The target is the CENP-V/GFA domain-containing protein from a SAR86 cluster bacterium.

Target sequence: MHAGSCLCGSVKYAVSCNLNFIVNCHCQFCRTAHGSEFVTVAMIPADKLEVLQGEELLSRFEVSNVAAFRCFCSTCGTRLFNHSPSANMISLITATLTDAVNLLPLANVNMESSNREFVQTNGLPSFDTFPSVEERNKL

Starting minibinder sequence: GNNLTPEEKEKAEKIEEAARKVKETIKNGKDEDPKDVAKRLEKIIEKAVDETGEKESNGMYYIYFLYFQYLMSLR

Backbone model:
Amino acid sequence: MHAGSCLCGSVKYAVSCNLNFIVNCHCQFCRTAHGSEFVTVAMIPADKLEVLQGEELLSRFEVSNVAAFRCFCSTCGTRLFNHSPSANMISLITATLTDAVNLLPLANVNMESSNREFVQTNGLPSFDTFPSVEERNKL
Amino acid sequence: GNNLTPEEKEKAEKIEEAARKVKETIKNGKDEDPKDVAKRLEKIIEKAVDETGEKESNGMYYIYFLYFQYLMSLR
């Protein structure tokens, strides 16, 4: 349903589900890992993402021995998604989708780490960390 | 929306309880071994899926997001 690629085109993937849970994450780890003031991520089941090309070029950086991986193209460095095998979940870096239009993030999260003077929230709900359960239910 | 069956309402309540447990576990585990905290979080998630049969509801995606934020914040 959706296609994605690294910058150099060596790694390509497909997503076979709707992208219904999308957030702009402003946390320092996202900013550092991606060299960006925020990162738009979609949460999807891992079995809904298939690597169509370049699996051998897909590098996986394990975070602190907890079997969670930041996945990127070894040729061009593009960060494509993060994977937790135990949760069977992927956090997809939506900027690497090649055919995505009209993506609708639900909120800006982790704004306490944001360089707010550089970043417009475009009227989306924004939270210093995360919405409360009550706030989430309103999204 | 608002026309949940009693069964759907019970599932939603269990998912909300799981989300609160995840938040509390992360908060209380700041000084613990991350592998131990991650195992507890995985058990909370697994229990919620087992009790509700839901893997892909908005409530479950919120729980997965909290879990991922914890994992991705580790060094």

Every structure described here is a computer model, and whether an edit strengthens, weakens or maintains binding is predicted rather than measured.

Round 1 makes the binder edits E16A/E56N. E16, in helix 1, lies against the target's V133 and hydrogen-bonds to its N137, while E56, in a loop, rests on the target's P45. Predicted binding is essentially unchanged, so the starting design remains the parent sequence. A16 still meets V133 but cannot form the hydrogen bond, and N56 only grazes P45. Neither glutamate appears essential.

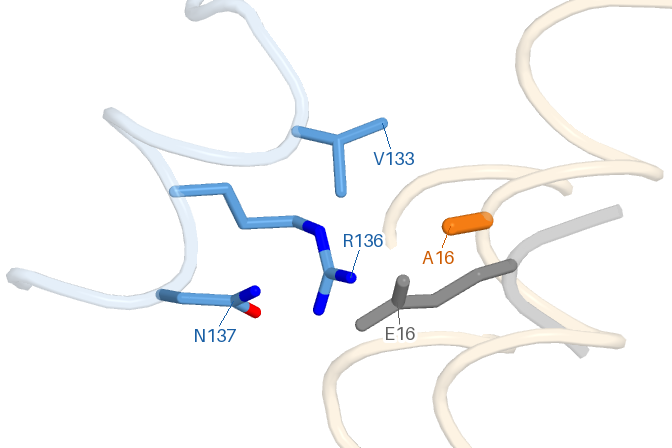
E16A beside target residues V133, R136 and N137, with the old side chain in gray, the new one in orange and the target's residues in blue. The close-ups each come from a single predicted structure, whose polar contacts are dashed; only those that persist from model to model count as bonds in the text.

Round 2 tries S73T near the end of the binder's helix 3, where the serine touches the target's F29. The prediction shows neither gain nor loss, and the edit is set aside. Threonine meets the same ring, and its extra methyl group finds no new partner.

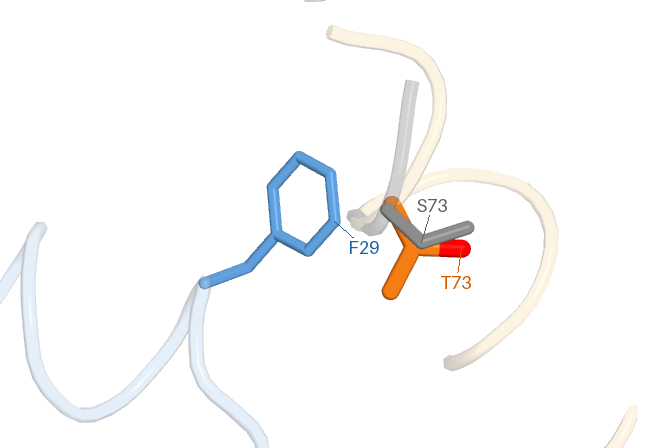
S73T next to the target's F29.

Round 3 pairs M72Q/R75K. M72, in helix 3, nestles among the target's V63, A68, R70 and N82, and its backbone hydrogen-bonds to R70. The binder's terminal R75 makes a backbone hydrogen bond to the target's S64. The pair is predicted to be neutral and is not kept. Both backbone bonds survive, while Q72 turns toward the target's F29 and C30 and adds a hydrogen bond to R70. Glutamine is about as long as methionine, and its new contacts may make up for those it leaves.

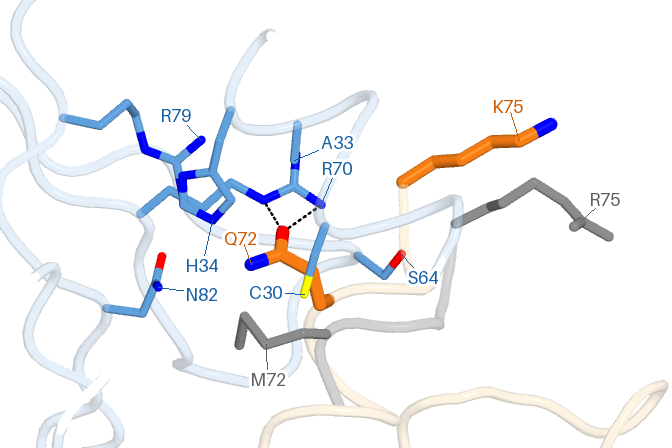
M72Q/R75K with nearby target residues, including C30, S64, R70 and N82.

In round 4 the edit is R75M, which takes the positive charge from the residue bonded to the target's S64. Predicted binding holds level, and the parent sequence stays. M75 makes the same bond through its backbone, which probably explains why arginine, lysine and methionine all serve here.

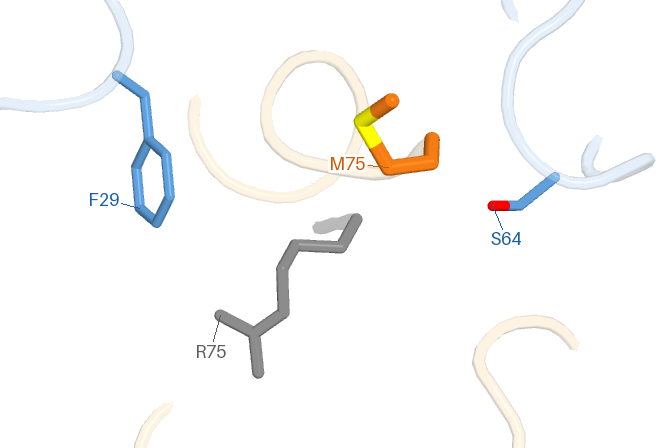
R75M with the target's F29 and S64.

Round 5 introduces Q69W in helix 3, where the glutamine leans on the target's F130. The result is a predicted loss, and the edit is dropped. W69 reaches the target's V23, M43 and V109 as well as F130, but the binder's F65 already covers these residues. Meanwhile, the binder's E16 loses the target's V133 and N137, and its K35 leaves the target's N65. The bulky indole may be crowding an occupied patch and unsettling contacts farther away.

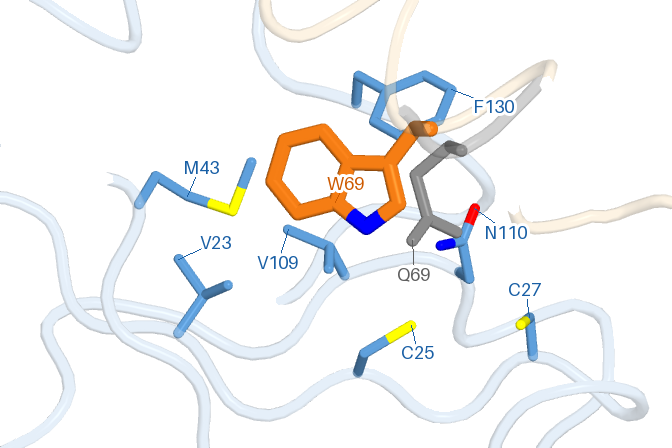
Q69W among target residues including V23, M43, V109 and F130.

Round 6 changes helix 3 with F65M/M72V. F65 sits on a hydrophobic patch formed by the target's F21, V23, M43, V109 and F130, and M72 occupies the site lined by the target's V63, A68, R70 and N82. Together the edits bring a predicted loss, and neither is retained. M65 no longer touches M43 or V109, and V72 keeps only the backbone bond to R70. Both replacements are hydrophobic, so reduced size and poorer fit are the likely problem, though this round cannot divide the cost between them.

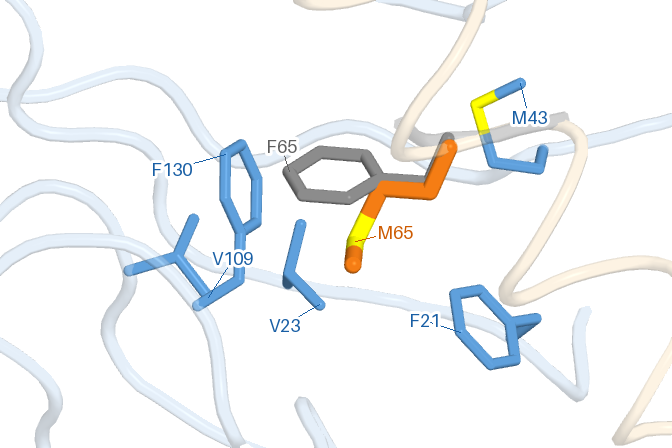
F65M against the target's F21, V23, M43, V109 and F130.

Round 7 tests M72F, replacing the methionine that lies among the target's V63, A68, R70 and N82. This gives a predicted gain, and the edit enters the parent sequence. F72 preserves those contacts and the backbone bond to R70, and also reaches the target's F69. A flat, rigid ring probably fills the site more completely than a slender methionine, and has less flexibility to give up on binding.

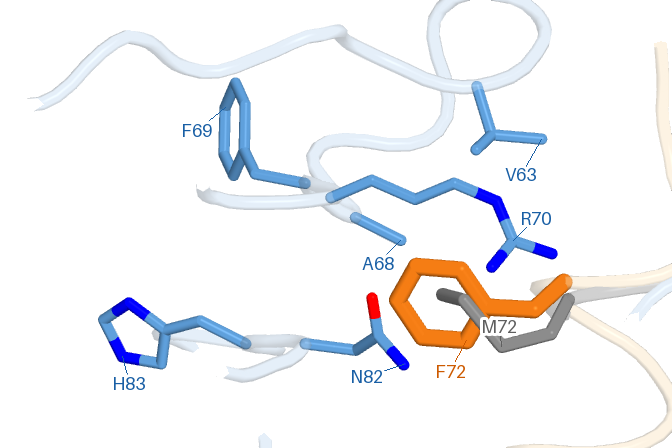
F72 in place of M72, surrounded by the target's V63, A68, F69, R70, N82 and H83.

Round 8 combines E42S/Y62N. E42, in helix 2, touches and hydrogen-bonds to the target's S86. Y62, in helix 3, lies against the target's F21, F130, P131 and R136 and hydrogen-bonds to the backbone of P131. A large predicted loss follows, and the parent sequence is left as it was. S42 only brushes S86 and its neighbor A87, while N62 retains just R136. A small polar side chain seems a poor cover for the target's aromatic F21 and F130, but the lost bond to S86 could also contribute.

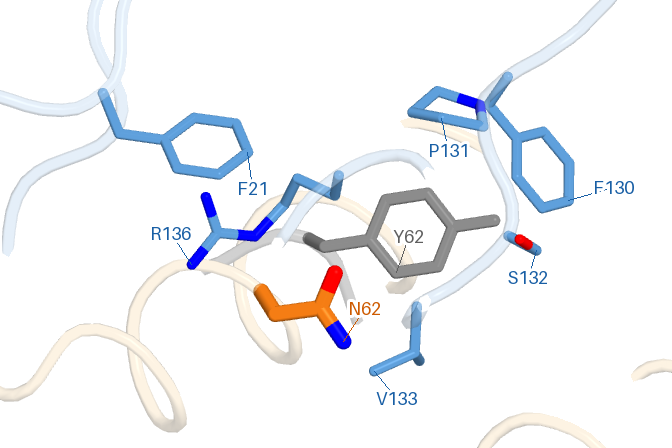
Y62N with target residues including F21, F130, P131 and R136.

Round 9 makes N58G early in helix 3, removing a side chain that touches the target's F21. There is no appreciable predicted change, so the asparagine stays. G58 gives up F21 and forms a backbone hydrogen bond to the target's R136. The side chain may matter little because the binder's Y61, Y62 and F65 also cover F21.

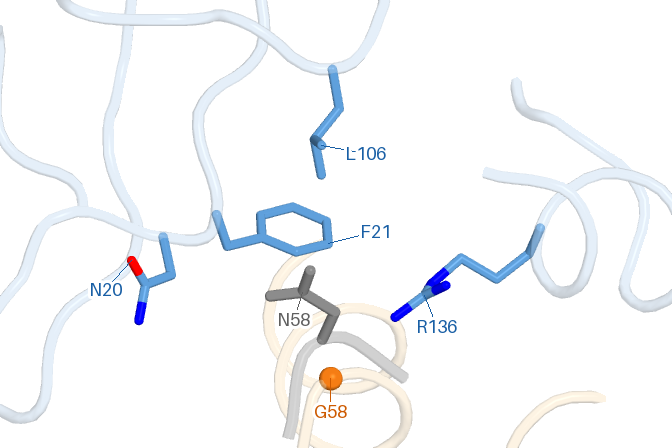
N58G near the target's N20, F21, L106 and R136.

Round 10 applies E56Q to the loop residue resting on the target's P45. The design is predicted to bind about as well as before, and the edit is not adopted. Q56 makes the same contact without the negative charge, suggesting that the length of the side chain is enough to maintain it.

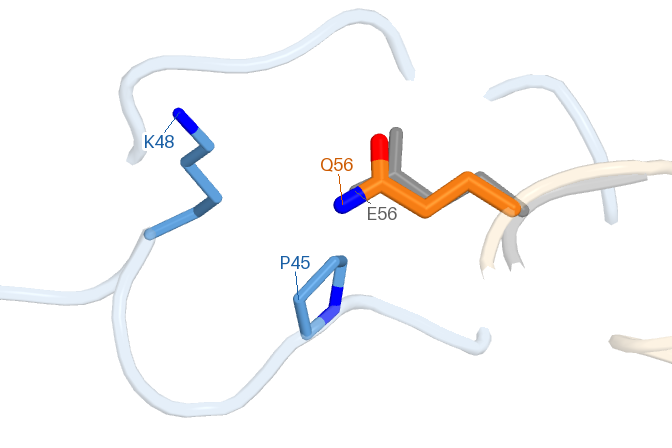
E56Q beside the target's P45 and K48.

Round 11 brings E16V/Y62V. In the parent sequence, E16 touches the target's V133, and Y62 spans the target's F21, F130, P131 and R136, with a hydrogen bond to the P131 backbone. Predicted binding stays about even, and neither edit is carried forward. V16 keeps V133. V62 loses P131 but still meets F21, F130 and R136, and adds V133. Set beside round 8, this suggests that nonpolar coverage at position 62 matters more than the tyrosine's hydrogen bond, although each round includes another edit.

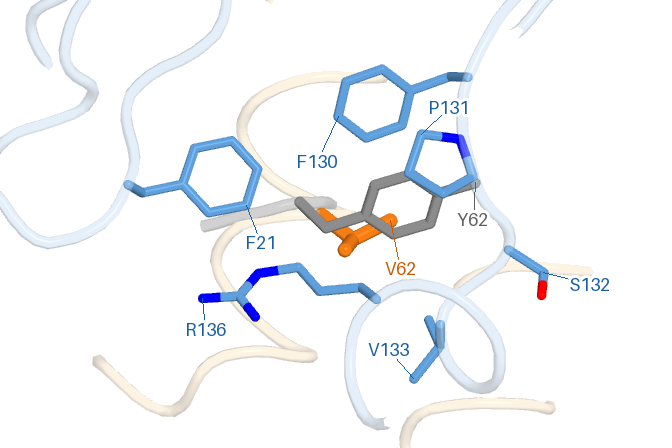
Y62V among target residues including F21, F130, V133 and R136.

Round 12 tests K23L/D31G. K23, in helix 1, now only grazes the target's P131, and the loop residue D31 has no lasting contact with the target. The outcome is a predicted gain, and both edits join M72F in the parent sequence. L23 settles against the target's F130, and the binder's Y62 gains hydrogen bonds to the backbone of the target's S132 and V133. Leucine plausibly suits that aromatic surface better than a charged lysine. G31 remains off the interface, but glycine could ease the loop's geometry, so the credit belongs to the pair.

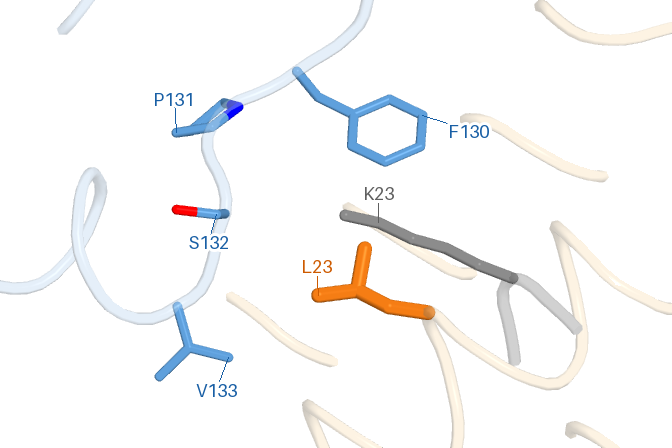
K23L next to the target's F130, P131, S132 and V133.

Round 13 places I26R in helix 1, at a position with no steady target contact. The predicted loss is large, and the edit is discarded. R26 barely reaches the target's F29. Along the same helix, the binder's E16 loses its bond to the target's N137, and its R20 loses both a contact with the target's V133 and a salt bridge to E134. The isoleucine may support the binder's own hydrophobic core, where a long charged residue could disturb the placement of helix 1.

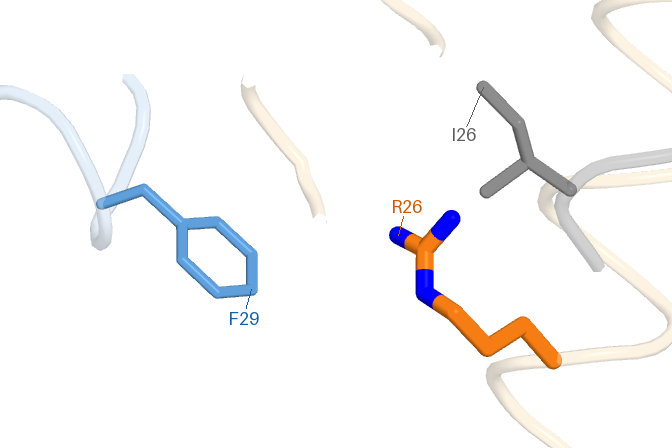
I26R and the target's F29, with the old binder superimposed on the new pose.

Round 14 tries G59L in helix 3, where the glycine makes only glancing contact with the target's R136. This produces a large predicted loss, so the glycine is kept. The binder shifts on the target, L59 merely brushes the target's V133, and the binder's E16 and R20 lose the same interactions as in round 13. There is probably too little room for leucine here: a glycine can be useful because it lets neighboring surfaces approach closely.

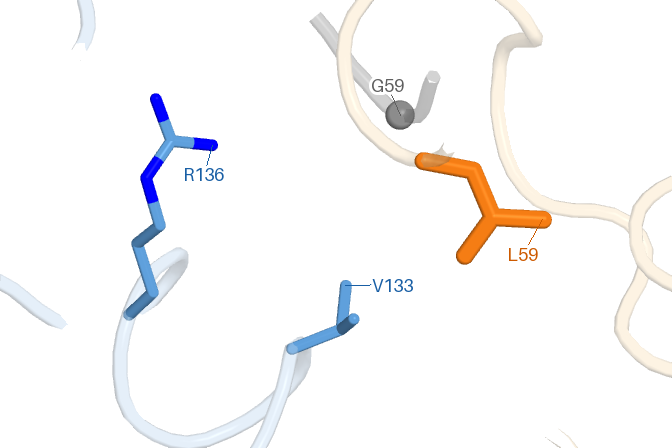
G59L near the target's V133 and R136.

Round 15 makes I26R/K55R, in helix 1 and a loop respectively, and neither original residue touches the target consistently. The pair yields a predicted loss and is not kept. R26 now rests on the target's F29, and R55 skims the target's A87 and N88. The binder's E16 and R20 come away from the target's V133, while its N-terminal residues meet the target's R136 and N137. This again fits a displaced helix 1. The contacts do not clearly explain why the loss is milder than with I26R alone.

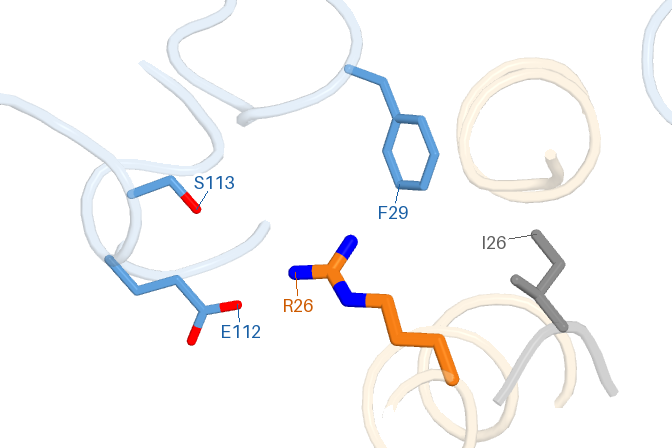
I26R with the target's F29, E112 and S113, the old binder overlaid on the new pose.

Round 16 makes F72V, replacing the ring that sits among the target's V63, A68, F69, R70 and N82. The models show a large predicted loss, and phenylalanine stays. As in round 6, V72 holds only the backbone bond to R70, this time with no accompanying edit. Valine is apparently too short to reach a surface that phenylalanine and methionine both cover, and its branching close to the backbone is also less favorable in a helix.

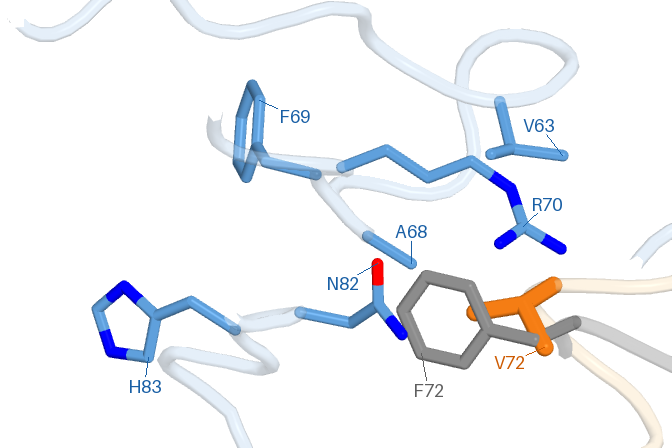
F72V with the target's V63, A68, F69, R70, N82 and H83.

Round 17 trims a helix 3 residue with I63V, at a position that makes no steady contact with the target. Predicted binding is much the same, and the edit is left out. V63 of the binder also stays clear of the target, and the fold seems to tolerate a slightly smaller hydrophobic side chain here.

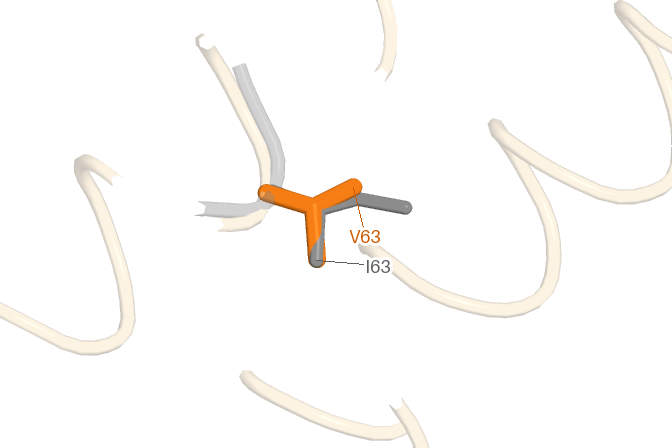
I63V, with no target residue close enough to be drawn.

The best design overall is the parent sequence from round 12, carrying K23L/D31G/M72F. It shows a large predicted gain over the start, and its interface is modelled with confidence.

Final sequence: GNNLTPEEKEKAEKIEEAARKVLETIKNGKGEDPKDVAKRLEKIIEKAVDETGEKESNGMYYIYFLYFQYLFSLR

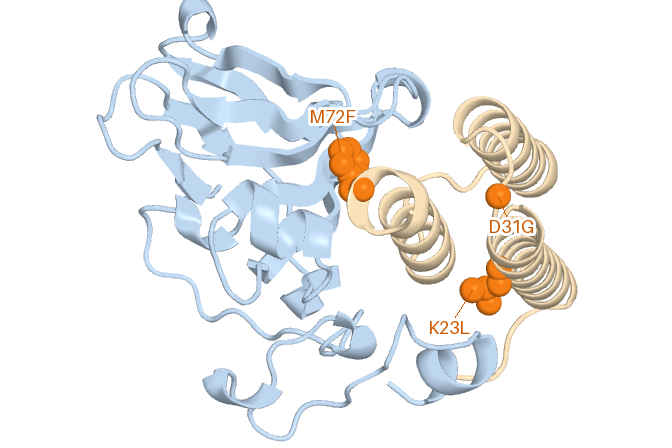
The whole final complex, with the target in pale blue, the binder in pale orange and the side chains that differ from the start as orange spheres.

Against this target, the predictions favor a binder whose helix 3 presents large hydrophobic side chains. The clearest preference is at binder position 72, where phenylalanine best fills the site around the target's V63, A68, F69, R70 and N82. The binder's F65 covers the target's F21, V23, V109 and F130, and position 62 appears to need nonpolar bulk against the target's F21, from tyrosine or valine. The binder's Y61 and F68 extend this face over the target's M89, although no edit tests them. From helix 1, L23 adds hydrophobic contact with the target's F130 and is favored together with G31.

Binder positions 16, 56, 58, 63, 73 and 75 accept the substitutions tried with little predicted effect. The predictions argue against a short valine at 72, a bulky tryptophan at 69, leucine in place of G59 and arginine in place of I26, and against the pairs F65M/M72V and E42S/Y62N. Overall, they favor filling the target's hydrophobic surfaces where there is room, while preserving the small or nonpolar residues that seem to keep the binder's helices in position.